Substitutions in a minibinder against a TetR-type protein

The target was an HTH TetR-type domain-containing protein from Actinomycetes. The site addressed by the 64-residue minibinder was a largely helical surface, with adjoining loops, rich in alanine and proline. All structures and binding effects described here were computed, not measured, and may be mistaken.

Target sequence: MRQNPARRTALLDAAIEVLARDGSRGLTLRAIDKEAGVPTGTATNYFANRDELLAQVMRRTRERLTPDPEALAATMTQAPSHALAGELMRQLLDRQRADRSSNLAMLELRLEATRRPDLYAELSGFLAAEHRELVDYHVAAGLPGDRTGVALLYFAMFGLVVDSLTMPAIVEGYDTDALIQELVEHVLDS

Starting binder sequence: NFKKEAKKAIDFLEKHSDNSLLFKIFKKMLEYYLKLRDNGDSKEFKQLIKYMKRILKFIKKMMQ

Predicted complex (target, then binder):
């Protein structure tokens, strides 16, 4: 059996939608086939077991949530400053809002991982590495903040993203652009 | 000279960590650099090169 990369991506995107809509319990190979609009039994050819499926879904969600590198490079034509750091965080929030399904799927995967040691090992390792890369990038780029301040910034941004997507009423009363800039000013410096 | 060093760094990252956020961003930043006109006067171009040089320095530490 030869697997088609475009078909694999489509099945993973369908899995993300099923996971976001119906939760972990709703995520079955049949539900994936239905969501993707493909014949029953198609997804079976791509995933050997549930742990492999969830790991591939995890990687696909991170890919979908990765910033457009060309847009990021264009933003990074500005000099280092608290204002630039704030702009990057606002773009982060906007990017997360634009792909609500990937974020909800990732939250489901985080919860599932607490009950699946092999998934936890892979997910936690991947997320810890990405966190470290984001902090390293921030510092290496010469943006304001030491490693602790930058880590605090990303932890706080995660909370803002989660509330924005799951409990928007909490965030609704704030000017989130101003809130983010204030956060940046408080935690990034020195 | 910068172009050659950047390509070496991309090759290293591709072998070492093909799904790394660092690899994806740096590779695209190089592509963006190549799309820009070869115009050393542009503030945007000069600033982009400064960031890329800082990131390249960080990657070089990883290559050691």
């Amino acid at each position: 059996m030869r697997q088609n990369p475009a078909r694999r991506t489509a099945l993973l995107d369908a899995a993300i939608e099923v996971l976001a809509r119906d939760g972990s319990r709703g995520l079955t190979l049949r539900a994936i086939d239905k969501e993707a609009g493909v014949p029953t039994g198609t997804a079976t050819n791509y995933f050997a077991n549930r742990d492999e499926l969830l790991a591939q879904v995890m990687r696909r969600t991170r890919e979908r949530l990765t910033p457009d590198p060309e847009a990021l490079a264009a933003t990074m034509t500005q000099a280092p400053s608290h204002a630039l750091a704030g702009e990057l965080m606002r773009q982060l929030l906007d990017r997360q809002r634009a792909d609500r399904s990937s974020n909800l799927a990732m939250l489901e995967l985080r919860l599932e991982a607490t009950r699946r040691p092999d998934l936890y090992a892979e997910l936690s390792g991947f997320l810890a590495a990405e966190h470290r890369e984001l902090v390293d990038y921030h510092v290496a780029a010469g943006l304001p903040g030491d490693r602790t301040g930058v880590a605090l910034l990303y932890f706080a941004m995660f909370g803002l993203v989660v509330d924005s997507l799951t409990m928007p009423a909490i965030v609704e009363g704030y000017d989130t652009d101003a809130l983010i800039q204030e956060l940046v000013e408080h935690v990034l410096d020195s | 000279n910068f172009k050659k060093e950047a390509k070496k760094a991309i090759d290293f990252l591709e072998k070492h960590s093909d799904n790394s956020l660092l690899f994806k961003i740096f590779k695209k930043m190089l592509e963006y650099y190549l799309k820009l006109r070869d115009n050393g006067d542009s503030k945007e171009f000069k600033q982009l090169i400064k960031y890329m040089k800082r990131i390249l320095k960080f990657i070089k530490k990883m290559m050691q």

In the starting model, binder helix 2 lay against target P69, E70, A73, A74, E133, L134 and Y137, while helix 3 covered target M76 to P80, D136, Y137, A140 and A141. Each variant was made from, and compared with, the template, meaning the best binder design up to that point.

The variant S20M+E44R+Q47R replaced a loop serine that hydrogen-bonded to target E133 and two helix 3 residues that touched target T77, with Q47 also reaching target Q78 and A79. Predicted binding was reduced. The binder could not be placed reliably, so the new contacts were unknown. Loss of the serine hydroxyl or the arrival of two long, charged side chains near an uncharged loop may have contributed.

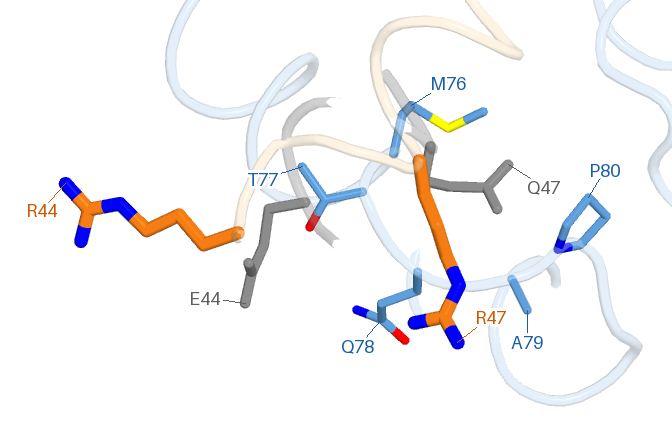
Binder substitutions Q47R and E44R beside target M76 to P80, with old side chains in gray, new ones in orange and target residues in blue. Each close-up shows one of several predicted models, with close polar atoms joined by dashes; the description keeps to bonds found in a majority of the models.

In helix 2, L21F+L22K+M29R altered side chains that had rested on target L134, Y137 and A73, respectively. The predicted effect was negative, and no dependable binding arrangement emerged. Placing charges at two nonpolar contacts was a plausible cause, although the substitutions were not separated here.

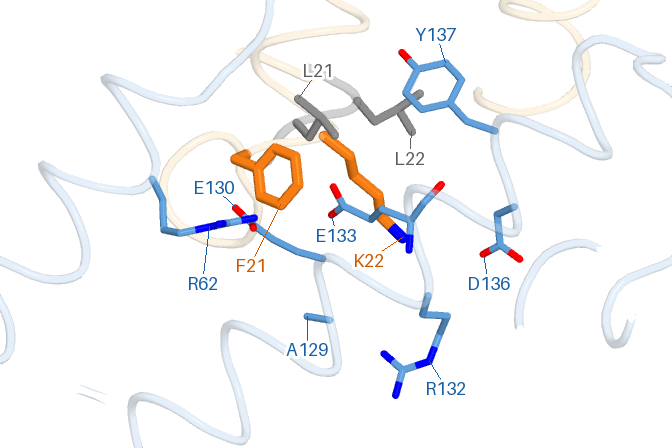
L21F and L22K, with the variant laid onto the earlier design's pose, near target E133, D136 and Y137.

Y32F+E44V+R54L removed polar groups from both helices. Binder Y32 had touched target E70, A73 and A74, E44 had touched target T77, and R54 had hydrogen-bonded to the backbone of target A141. The combination was predicted to be deleterious, and the binder's position became uncertain. Leucine cannot form the arginine's hydrogen bond, which may explain part of the loss.

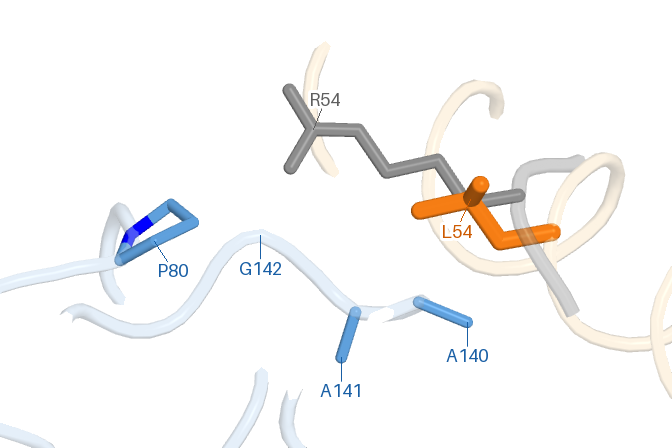
R54L beside target P80, A140, A141 and G142.

L21F was then made alone, at a leucine that contacted target L134 and formed a backbone hydrogen bond to target E133. Predicted binding was essentially unchanged, and the starting design remained the template. The phenylalanine kept both interactions and also reached target P67 and Y137, but this wider contact brought no evident advantage.

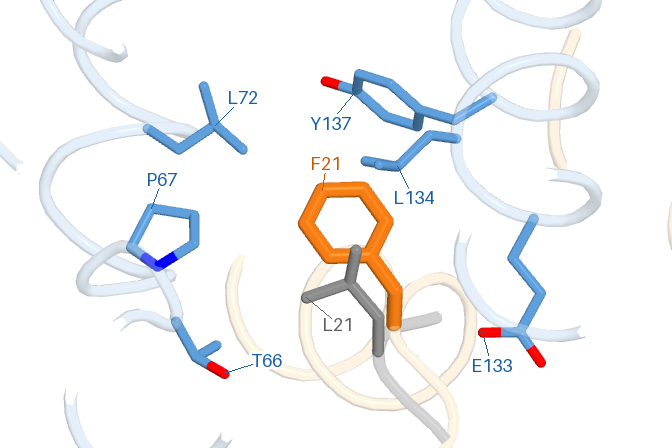
L21F among target P67, L72, E133, L134 and Y137.

Y51Q replaced a helix 3 tyrosine that lay against target M76, Q78, P80 and A141 and hydrogen-bonded to the Q78 backbone. It was predicted to be neutral and was not retained. Glutamine touched only target P80, and the binder shifted, bringing its L21 and K24 onto target P69 while its E44 and Q47 left target T77. The new helix 2 contacts may have offset those lost.

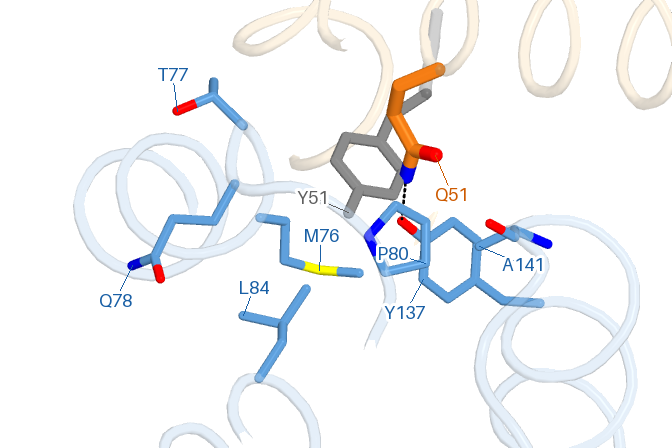
Y51Q with target M76, Q78, P80 and A141.

K28A+I55Y shortened a helix 2 lysine resting on target P69 and enlarged a helix 3 isoleucine resting on target Y137. The modelled interaction became stronger, and this variant became the template. Both positions kept their partners, while binder L21 gained contact with target E63 and binder F45 with target T77. Alanine may have sufficed against the proline, and tyrosine offered a broader surface beside Y137, but neither substitution could be credited alone.

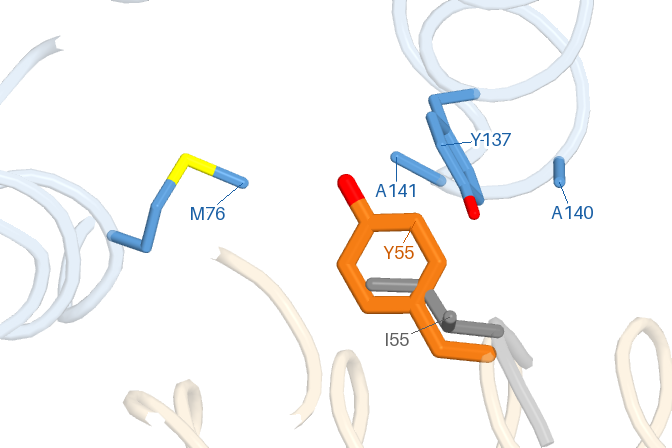
I55Y beside target M76, Y137, A140 and A141.

R54W exchanged the helix 3 arginine that touched target A141 and hydrogen-bonded to its backbone. Predicted binding was greatly reduced, with no reliable placement of the binder. A slender, flexible hydrogen-bond donor probably suited the carbonyl at this target helix end better than a bulky ring did, a reading also consistent with the earlier variant containing R54L.

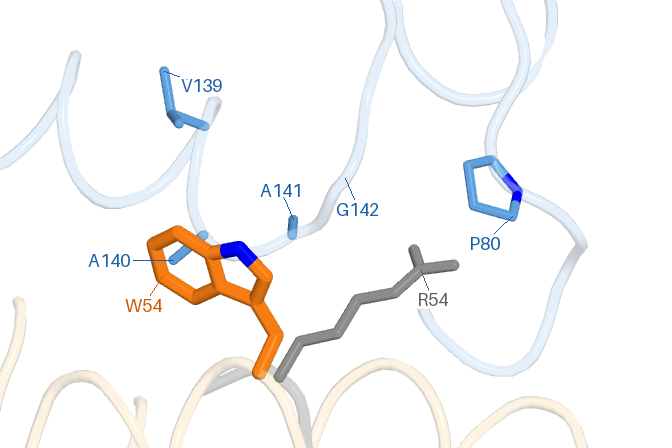
R54W near target P80 and V139 to G142.

Further along helix 3, F58L replaced a ring that contacted target D136, Y137 and A140. The predicted effect was positive, and the substitution was carried forward. Leucine kept the same partners, while binder L21 reached target F126 and binder F26 reached target Y137. The smaller hydrophobic side chain may have let the helices settle more closely onto the target.

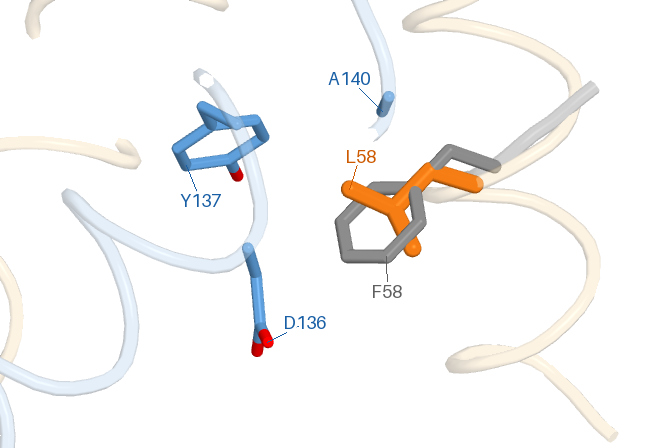
F58L against target D136, Y137 and A140.

L22M+Y32L+Q47I spanned both helices. In the template, L22 touched target E133, L134 and Y137, Y32 touched target E70 and A73, and Q47 touched target T77 to A79. Predicted binding was improved, and all three substitutions were kept. Of those target partners, M22 retained Y137, L32 retained A73 and I47 retained the whole set. Binder L21 moved from target R62, E63 and F126 to P67, and binder K24 and I25 met target P69 and L72, respectively. Better nonpolar packing was a likely reason, though individual contributions were unresolved.

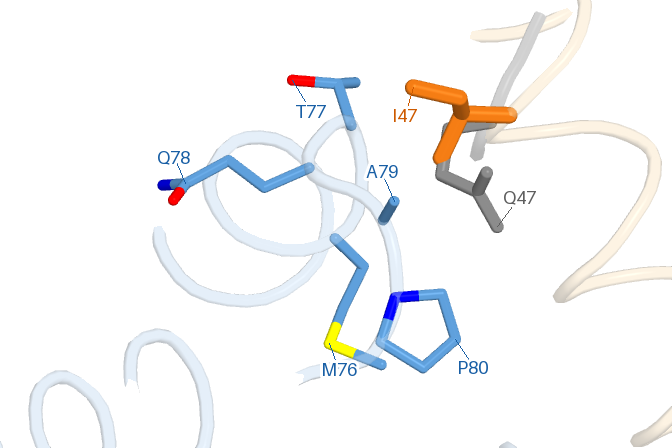
Q47I alongside target M76 to P80.

I25L changed the branching of the helix 2 side chain that touched target L72. It was predicted to be beneficial and entered the template. Leucine contacted both L72 and A73 of the target, and binder L21 also reached L72. Its shape, or its greater preference for helices, may have improved the fit.

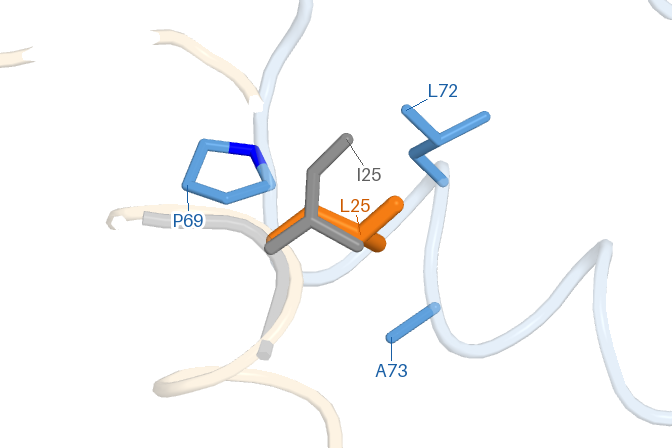
I25L facing target P69, L72 and A73.

D41E lengthened an acidic binder loop residue that had no persistent contact with the target. The predicted effect was neutral, so the template was left as it was. Glutamate likewise formed no lasting contact, as might be expected of a conservative change outside the interface.

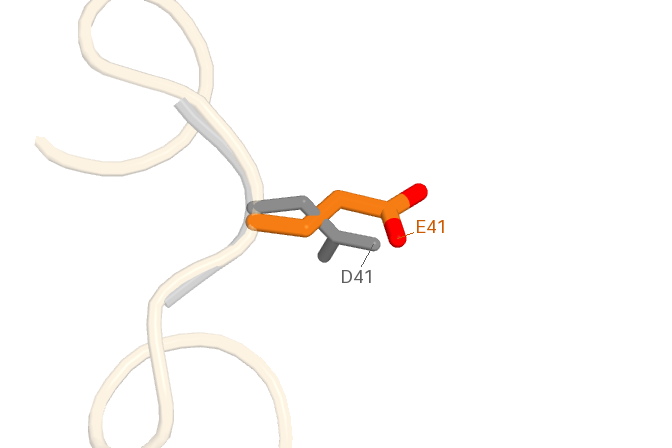
D41E, with no target residue close enough to be drawn.

L21F+D41E+I49K combined two earlier substitutions with one in helix 3. Binder L21 now lay on target P67 and L72, whereas D41 and I49 had no regular target partner. The modelled interaction grew stronger, and the variant was adopted as the template. F21 kept the leucine's partners and the other two positions stayed off the interface, so the contacts did not explain the gain. L21F, on the starting design, and D41E had each been neutral alone; I49K, the changed surroundings of position 21 or the combination could have been responsible.

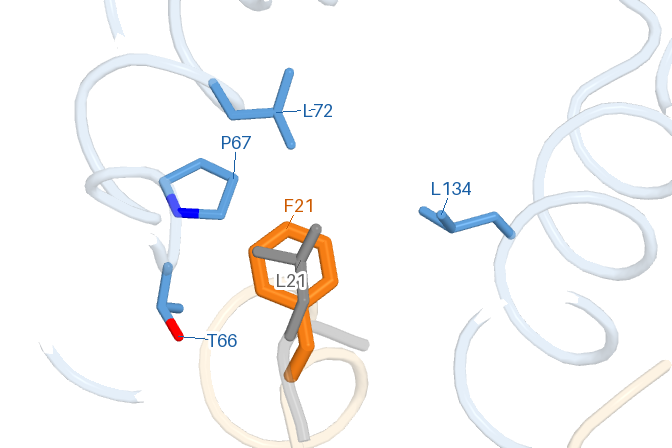
L21F beside target T66, P67, L72 and L134.

S17E introduced a charge at a binder loop serine that did not consistently touch the target. The predicted effect was strongly negative. Glutamate found no stable partner either, but binder Y55 lost its contact with target M76, while binder S20 gained a hydrogen bond to target E133 and binder F21 touched target P69. These changes did not readily account for so large a loss, and a disturbed loop conformation was only one possibility.

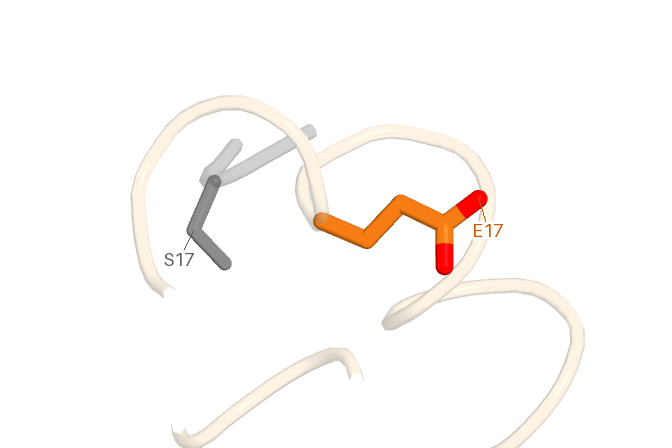
S17E, with the old binder laid onto the new pose and no target residue near enough to be shown.

E31N+Y51I+L58S altered a helix 2 glutamate near the like-charged target E70, the tyrosine hydrogen-bonded to the target Q78 backbone, and the leucine on target Y137. The modelled interaction became much weaker. N31 and S58 made no sustained contacts, and I51 kept target M76 and A141 but lost Q78 and P80. Binder R54 also lost its packing against target A141, as did binder Y55 against target M76 and Y137. Poorer helix 3 packing probably outweighed any relief of charge repulsion, although the neutral Y51Q result cautioned against blaming position 51 alone.

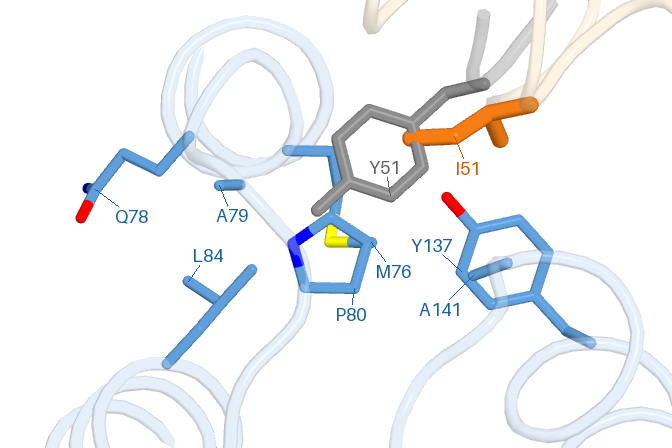
Y51I among target M76, Q78, P80, Y137 and A141.

L34K placed a lysine at a helix 2 position without a consistent target contact. Predicted binding was about the same, and the substitution was not kept. The lysine did not engage the target. Binder F21 gained contact with target P69 and binder E31 no longer sat close to target E70, without apparent benefit.

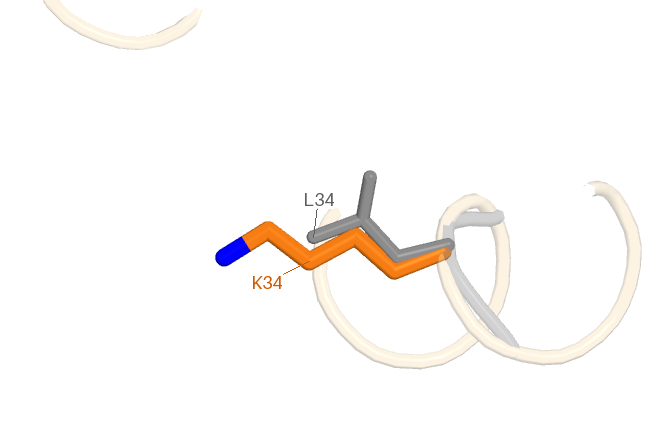
L34K, with no target residue within drawing range.

The best design was L21F+L22M+I25L+K28A+Y32L+D41E+Q47I+I49K+I55Y+F58L. Its predicted binding was greatly improved over the start, and its interface was modelled with confidence.

Final binder sequence: NFKKEAKKAIDFLEKHSDNSFMFKLFKAMLELYLKLRDNGESKEFKILKKYMKRYLKLIKKMMQ

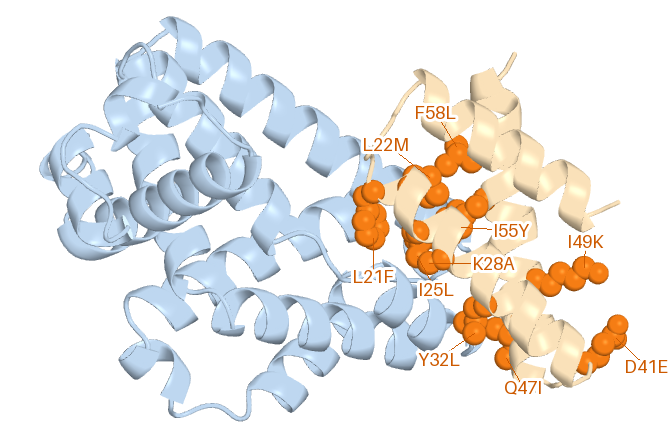
The whole final complex, with the target in pale blue, the binder in pale orange and side chains that differ from the start as orange spheres.

Overall, the predictions favored a mostly nonpolar binder face spread across two helices. On helix 2, this meant hydrophobic F21, L25, M29 and L32 over target P67, L72 and A73, a small A28 against target P69 and E70, and M22 on target Y137. On helix 3, it meant I47 along target T77 to A79, aromatic Y51 and Y55 around target M76 and A141, and leucine in preference to phenylalanine at 58, with Y51 and R54 supplying hydrogen bonds to the target backbone. Only the leucines at 25 and 58 were isolated as individual gains. The predictions argued most directly against tryptophan at binder position 54 and glutamate at 17. From combined substitutions only, they also disfavored positive charges at 22, 29, 44 and 47, and trimming 51 and 58 together.